# Shaping a minibinder against a universal stress protein

The target is a universal stress protein from Oleiagrimonas, or possibly one domain of it. Its binding site combines helical surfaces with neighbouring loops and short stretches of strand.

Target sequence: MYKRILISTDGSEHSKRAIAQGVTLARSLGASVVGLNAAPSLSIDANKMDDISHSMEVEYRRAVEEQSRAMLSEIEKAAGEAGVSCQTHFLYGDPVHRSIIKAADDNHCDLVVMGSHGRGSVGTLLLGSVTQKVLAHDERPVLVVR

The binder has 63 residues and two main helices.

Starting binder sequence: QHARRAGSASRRERIEFFLGYFARRADILRRRRENGDEEDDEEDEEIRFQLRFLLRALLRLAQ

Modelled complex:
Amino acid sequence: MYKRILISTDGSEHSKRAIAQGVTLARSLGASVVGLNAAPSLSIDANKMDDISHSMEVEYRRAVEEQSRAMLSEIEKAAGEAGVSCQTHFLYGDPVHRSIIKAADDNHCDLVVMGSHGRGSVGTLLLGSVTQKVLAHDERPVLVVR
Amino acid sequence: QHARRAGSASRRERIEFFLGYFARRADILRRRRENGDEEDDEEDEEIRFQLRFLLRALLRLAQ
Repeated sequence: MYKRILISTDGSEHSKRAIAQGVTLARSLGASVVGLNAAPSLSIDANKMDDISHSMEVEYRRAVEEQSRAMLSEIEKAAGEAGVSCQTHFLYGDPVHRSIIKAADDNHCDLVVMGSHGRGSVGTLLLGSVTQKVLAHDERPVLVVR
Repeated sequence: QHARRAGSASRRERIEFFLGYFARRADILRRRRENGDEEDDEEDEEIRFQLRFLLRALLRLAQ
């Protein structure tokens, strides 16, 4: 069935439930897990000769990567407790949905697991925009967790 | 013309730059709401994410 499952997280409640369900499924199938956090980059325009804009980009990256490490540790911990093989990655999006699909491709995943909504999503929508775009553009099965 | 130290912006100058950039990004979201644009919420989510982390980055620079 599935052998290598990508679990995408952004720290939202939906993505935390996606971690739990994705790891449980991986255990049941004897599959491995690839944990992913993909986040927007920040590039401050054509005036990059200004050290202020560079300092701002550096601080942005530091903060984002620090939070990403914590999120990916949640996947690593869940997989470890379940006895599931796991590796994790962080990517900047270009845009985010494309980075999720690329990570699944590069890691030879045959299933993507993700929450129905992300942190920045409007709660009244049926699906968050990143999830909608992954479903629209990826040809492999996607497990969407509410 | 006077020589400006390009590699050592003051803390105040960095904070003012952050606040200006923050305001410009927030203005993009406001304009998109005013236009009633229902297309591609992913860009709006990215801007909201960036603004949230810019605020966190600003707090660290203030220390």

All structures and changes in binding described here are computed predictions, and none has been measured. Each trial alters the parent sequence, meaning the best design so far, and is compared with it. Residues belong to the binder unless identified as the target's.

## The two helices and their margins

Trial 1. What happens with Arg25Gly and Ile28Gln?

Prediction: Binding is much weaker, and the complex cannot be modelled with confidence. Neither original residue, both in the first helix, keeps a steady hold on the target, so lost contacts do not explain this. The pair may unsettle the binder's own fold.

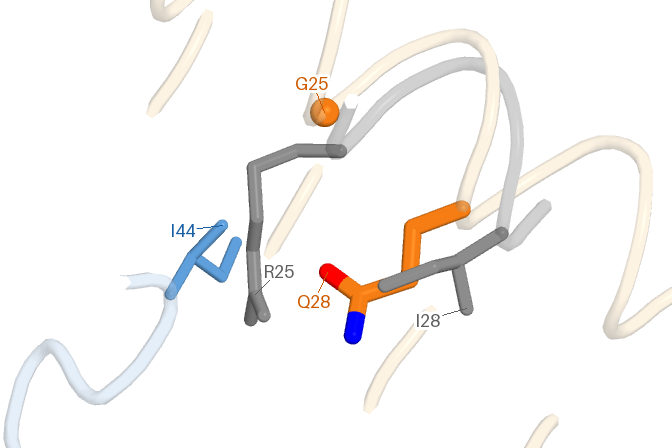
Ile28Gln and Arg25Gly near target Ile44, with old side chains gray, new ones orange and target residues blue. The close-ups each come from a single predicted structure, whose polar contacts are dashed; only those that persist from model to model count as bonds in the text.

Trial 2. How do Glu46Asp and Phe49His affect the second helix's grip?

Prediction: They greatly impair binding and leave the binder's placement uncertain. In the parent sequence, Glu46 rests on target Pro40, while Phe49 lies against target Ala39, Pro40, Tyr60 and Val64. Polar histidine probably suits this greasy patch poorly, though its effect is not isolated.

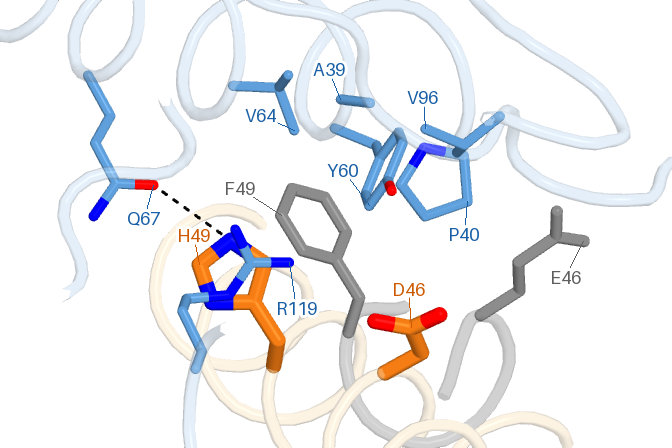
Phe49His and Glu46Asp with target Ala39, Pro40, Tyr60 and Val64.

Trial 3. What does Ala57Met do on its own?

Prediction: Binding is weaker, with no reliable model of the complex. Ala57, in the second helix, only grazes target Glu59. A longer side chain may be hard to accommodate in this parent sequence.

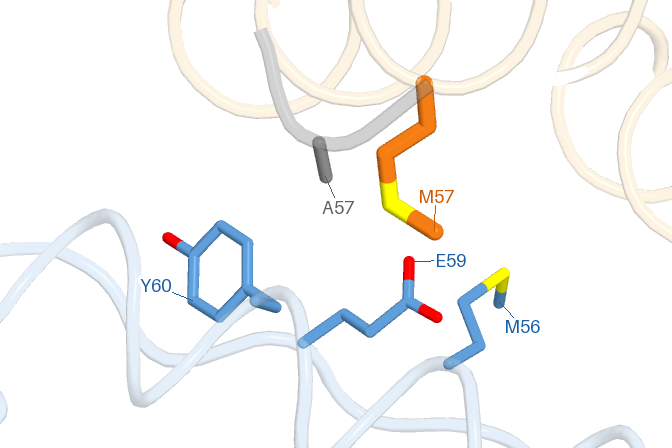
Ala57Met beside target Met56, Glu59 and Tyr60.

Trial 4. What follows from Glu45Leu with Leu61Tyr?

Prediction: Binding weakens sharply, and the arrangement of the chains is doubtful. Glu45 hydrogen-bonds to target Ser129, which a leucine side chain cannot do. Leu61, farther along the second helix, has no lasting target contact, so the lost bond is the more apparent suspect.

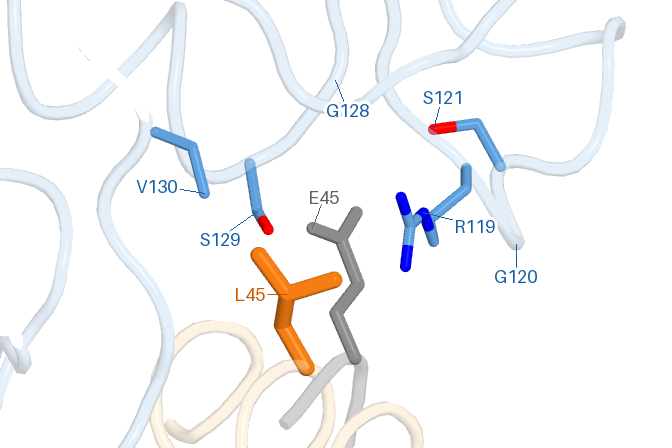
Glu45Leu near target Gly120, Ser121 and Ser129.

Trial 5. How does the binder fare with Phe18Leu and Phe49Leu?

Prediction: The pair impairs binding severely, and no dependable bound structure emerges. Phe18 normally leans on target Met56, and Phe49 covers the patch around target Pro40 and Val64. Leucine is also hydrophobic, so a ring's breadth may matter at one or both positions.

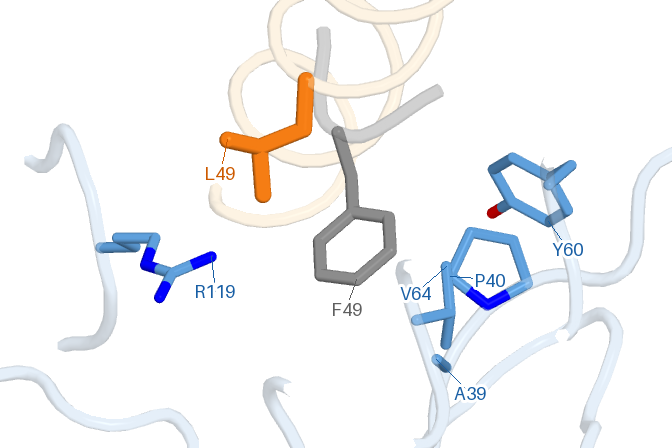
Phe49Leu facing target Ala39, Pro40, Tyr60 and Val64.

Trial 6. What comes of combining Arg25Gly, Glu45Asp and Ala57Met?

Prediction: Binding is far weaker, again without a trustworthy placement. Of the original residues, only Glu45 has a firm contact, its hydrogen bond to target Ser129. Aspartate can make the same kind of bond, and Ala57Met is already unfavorable alone, so the shorter acid need not be responsible.

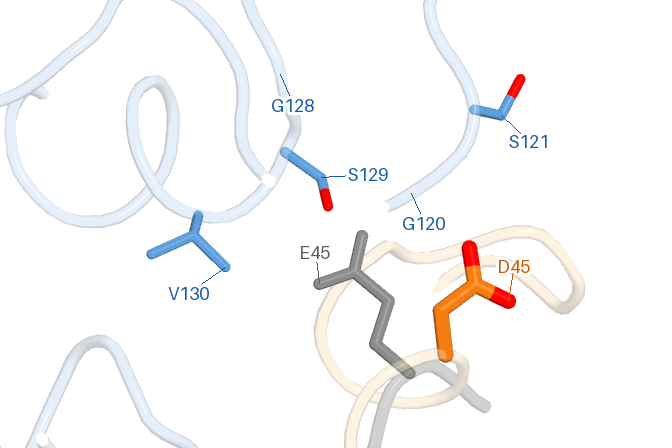
Glu45Asp beside target Ser121 and Ser129.

Trial 7. What is the effect of Glu13Val and Phe18Glu in the first helix?

Prediction: They impair binding, and the modelled position is unreliable. Glu13 merely brushes target Ile52, whereas Phe18 sits against target Met56. Putting a charge in place of that ring plausibly spoils a hydrophobic contact.

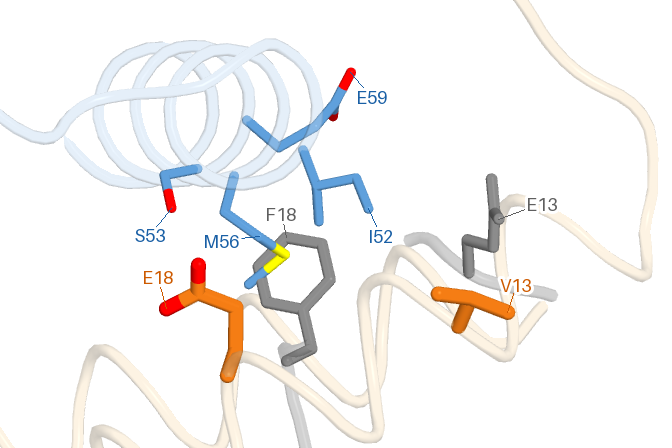
Phe18Glu and Glu13Val near target Ile52, Met56 and Glu59.

Trial 8. How do Arg48Lys, Ala57Arg and Arg60Tyr work together?

Prediction: Binding is much weaker, and where the binder sits is unclear. Arg48 originally hydrogen-bonds to the backbone of target Gly120, while Ala57 and Arg60 only skim target Glu59 and Arg62, respectively. These light contacts do not reveal which change matters.

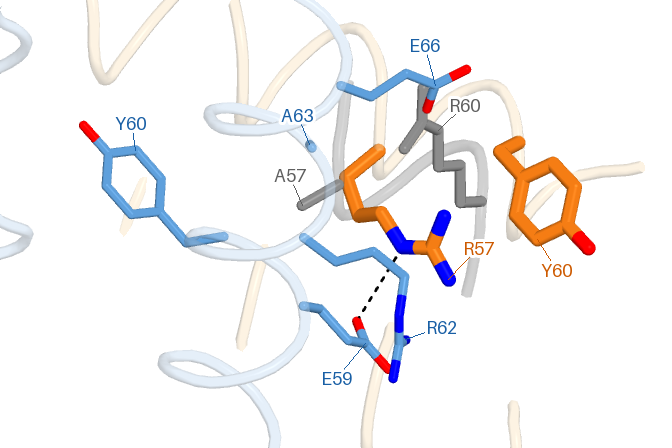
Ala57Arg and Arg60Tyr alongside target Glu59, Arg62 and Glu66.

## The central patch and the polar contacts around it

Trial 9. What does Phe53Val do in the second helix?

Prediction: It improves binding, and this design becomes the parent sequence. Phe53 spreads across target Tyr60, Ala63, Val64 and Gln67, whereas valine touches only Tyr60 and Val64. Target Tyr60 loses Phe49 but gains Leu54 as a neighbour, and the backbone of Asp40 now hydrogen-bonds to target Ser129. The smaller side chain probably lets the helix settle more comfortably.

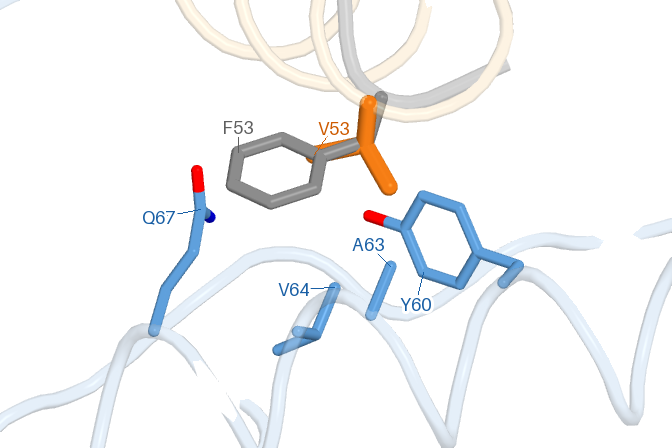
Phe53Val against target Tyr60, Ala63, Val64 and Gln67.

Trial 10. What difference do Glu46Asp and Arg48Phe make?

Prediction: Binding is essentially unchanged, and the parent sequence stays. Asp46 still rests on target Pro40, but Phe48 gives up arginine's bond to the target Gly120 backbone. Bonds from Asp40 and Glu45 to target Ser129 also go, as does contact between Arg52 and target Arg119. These contacts appear dispensable in this setting.

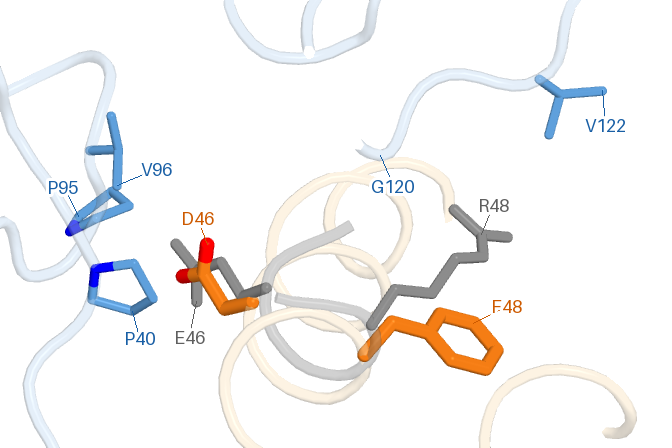
Glu46Asp and Arg48Phe near target Pro40, Val96 and Gly120.

Trial 11. What results from Phe17Tyr and Glu42Phe?

Prediction: Binding is weaker. Tyr17 keeps the old ring's contacts with target Ile52, Ser53 and Met56. Glu42, however, hydrogen-bonds to target His97 and the backbones of target Val96 and His97, and forms a salt bridge with target Lys133. Phe42 merely leans on that lysine, and both its backbone and that of Asp40 lose their bonds to target Ser129. Dismantling this polar network is the likely cost.

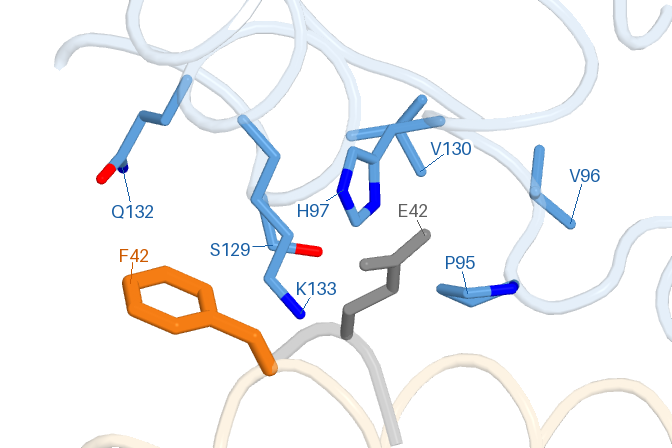
Glu42Phe among target Val96, His97, Ser129 and Lys133.

Trial 12. Does Arg32Lys make a difference?

Prediction: Binding stays about the same, and the change is not kept. Neither side chain engages the target consistently, and the swap preserves the positive charge at this spot in the first helix.

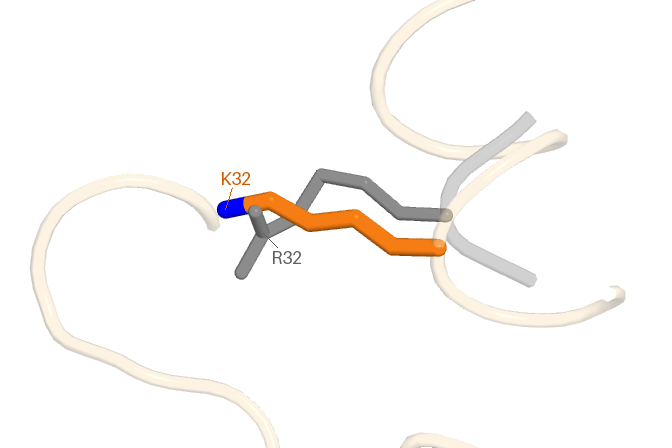
Arg32Lys, with no target residue near enough to be drawn.

Trial 13. What about Tyr21Arg with Glu46Gln?

Prediction: These changes greatly impair binding, leaving no credible model of the complex. Tyr21 lies against target Leu42 and Met56 and hydrogen-bonds to the backbone of target Ser43, while Glu46 touches target Pro40. A bulky positive group may fit poorly at position 21, or the charge at 46 may matter.

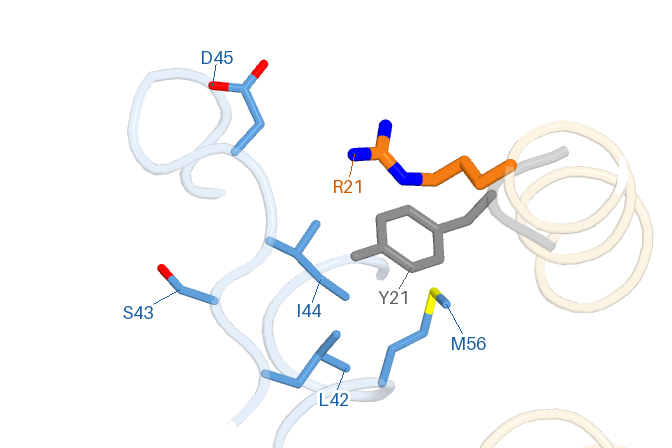
Tyr21Arg near target Leu42, Ser43 and Met56.

## Along the target helix and its adjoining loop

Trial 14. What happens when Arg56Gln accompanies Ala57Met?

Prediction: Binding is stronger, and both changes enter the parent sequence. Gln56 preserves arginine's hydrogen bond to target Gln67 without the charge. Met57 reaches across target Glu59, Tyr60 and Ala63, a surface alanine hardly meets. Since methionine alone is unfavorable in trial 3, its fit probably depends on Val53, Gln56 or both.

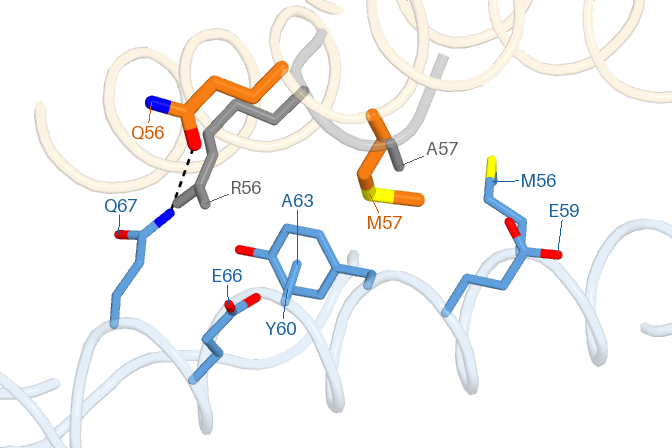
Ala57Met and Arg56Gln along target Glu59, Tyr60, Ala63 and Gln67.

Trial 15. How does this parent sequence respond to Tyr21Ser, Arg25Gly and Glu45Asp?

Prediction: Together they improve binding, and all three are carried forward. Ser21 surrenders tyrosine's contacts and, like Gly25, only brushes target Ile44. Asp45 keeps a hydrogen bond to target Ser129 but lets go of target Gly120 and Ser121.

Elsewhere, Arg14 settles onto target Met56 and Glu59, and Glu46 meets target Val96. Ala9 and Phe17 leave target Ile52, and Asp40 leaves target Val122. Smaller side chains may allow the binder to shift, though no single change can be credited. Every change from trial 6 is now present, showing how much the surrounding sequence matters.

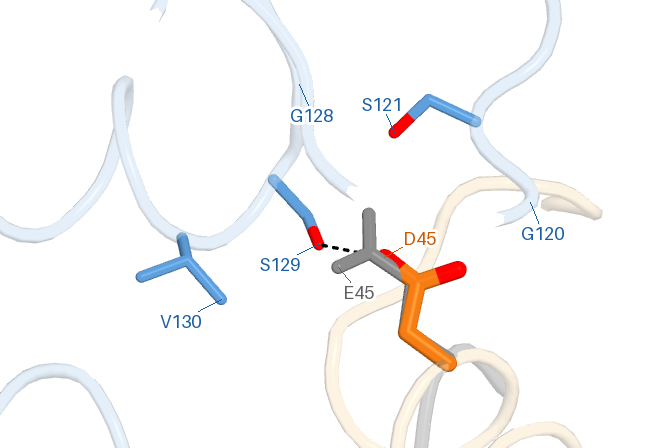
Glu45Asp near target Gly120, Ser121 and Ser129.

Trial 16. What do Arg24Lys and Phe49Tyr do?

Prediction: Binding is weaker, so neither is kept. Lys24 gains a salt bridge with target Asp45, and binder Asp45 and Arg52 gain contacts at target Gly120 and Arg119. But Tyr49, while still on target Ala39 and Pro40, loses target Val64. Glu46 also slips off target Val96, and Gln50 no longer rests against target Ser43. The added hydroxyl probably disturbs a snug hydrophobic fit.

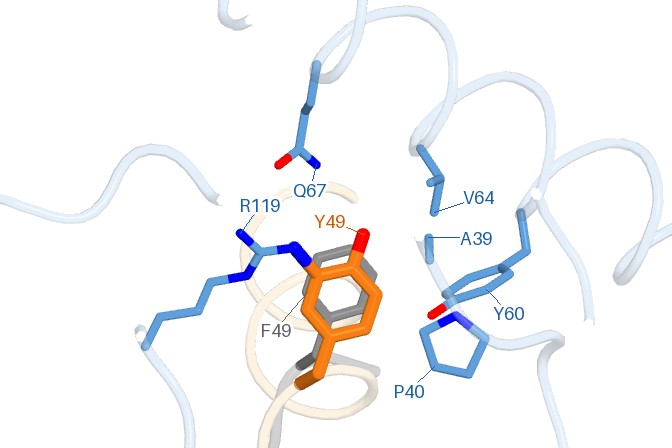
Phe49Tyr facing target Ala39, Pro40 and Val64.

Trial 17. How does the design fare with Ala9Ile and Phe18Tyr?

Prediction: The pair improves binding and is kept. Ile9, in a loop, presses against target Met56, which alanine scarcely reaches. Tyr18 retains the ring contact with that methionine and adds a hydrogen bond to its backbone. Phe17 gains contact with target Asp45, while Glu42 and Glu46 lose packing against target Pro95 and Val96, respectively. Fuller enclosure of the methionine may explain the gain, with either change contributing.

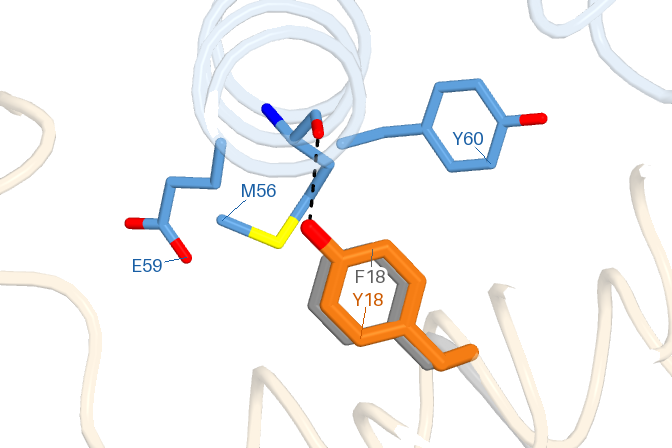
Phe18Tyr beside target Met56, Glu59 and Tyr60.

## The whole interface

The best design overall comes from trial 17 and carries Ala9Ile, Phe18Tyr, Tyr21Ser, Arg25Gly, Glu45Asp, Phe53Val, Arg56Gln and Ala57Met. Its predicted binding is much stronger than the starting design's, and its interface is modelled with confidence.

Final binder sequence: QHARRAGSISRRERIEFYLGSFARGADILRRRRENGDEEDDEEDDEIRFQLRVLLQMLLRLAQ

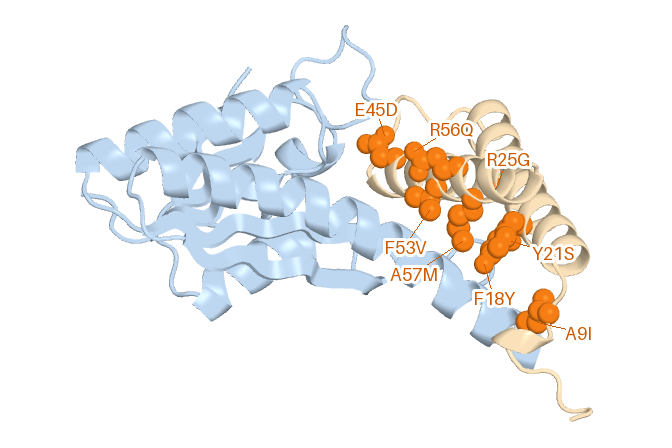
The final complex, with the target pale blue, the binder pale orange and side chains that differ from the start as orange spheres.

The predictions favor a closely fitted hydrophobic centre. Phe49 covers target Ala39, Pro40 and Val64, while a compact Val53, flanked by Leu54 and Met57, fits around target Tyr60. Along the first helix and nearby loop, aromatic rings at 17 and 18 join Ile9 around target Met56, and Arg14 pairs with target Glu59.

Around that centre, the predictions favor polar partners: glutamate at 42 for target His97 and Lys133, an acid at 45 for target Ser129, and glutamine at 56 for target Gln67. Gln50, never varied here, hydrogen-bonds along target Ser41 to Ile44. Small residues at 21 and 25 suit the final arrangement.

Designs that replace Phe49, put leucine or glutamate at 18 or arginine at 21, or make 42 or 45 hydrophobic all have weaker predicted binding, although each carries another change too. Those substitutions are best avoided, as is assuming that bulk helps: the predictions favor the smaller residue at 53, and methionine at 57 only once its neighbours have changed.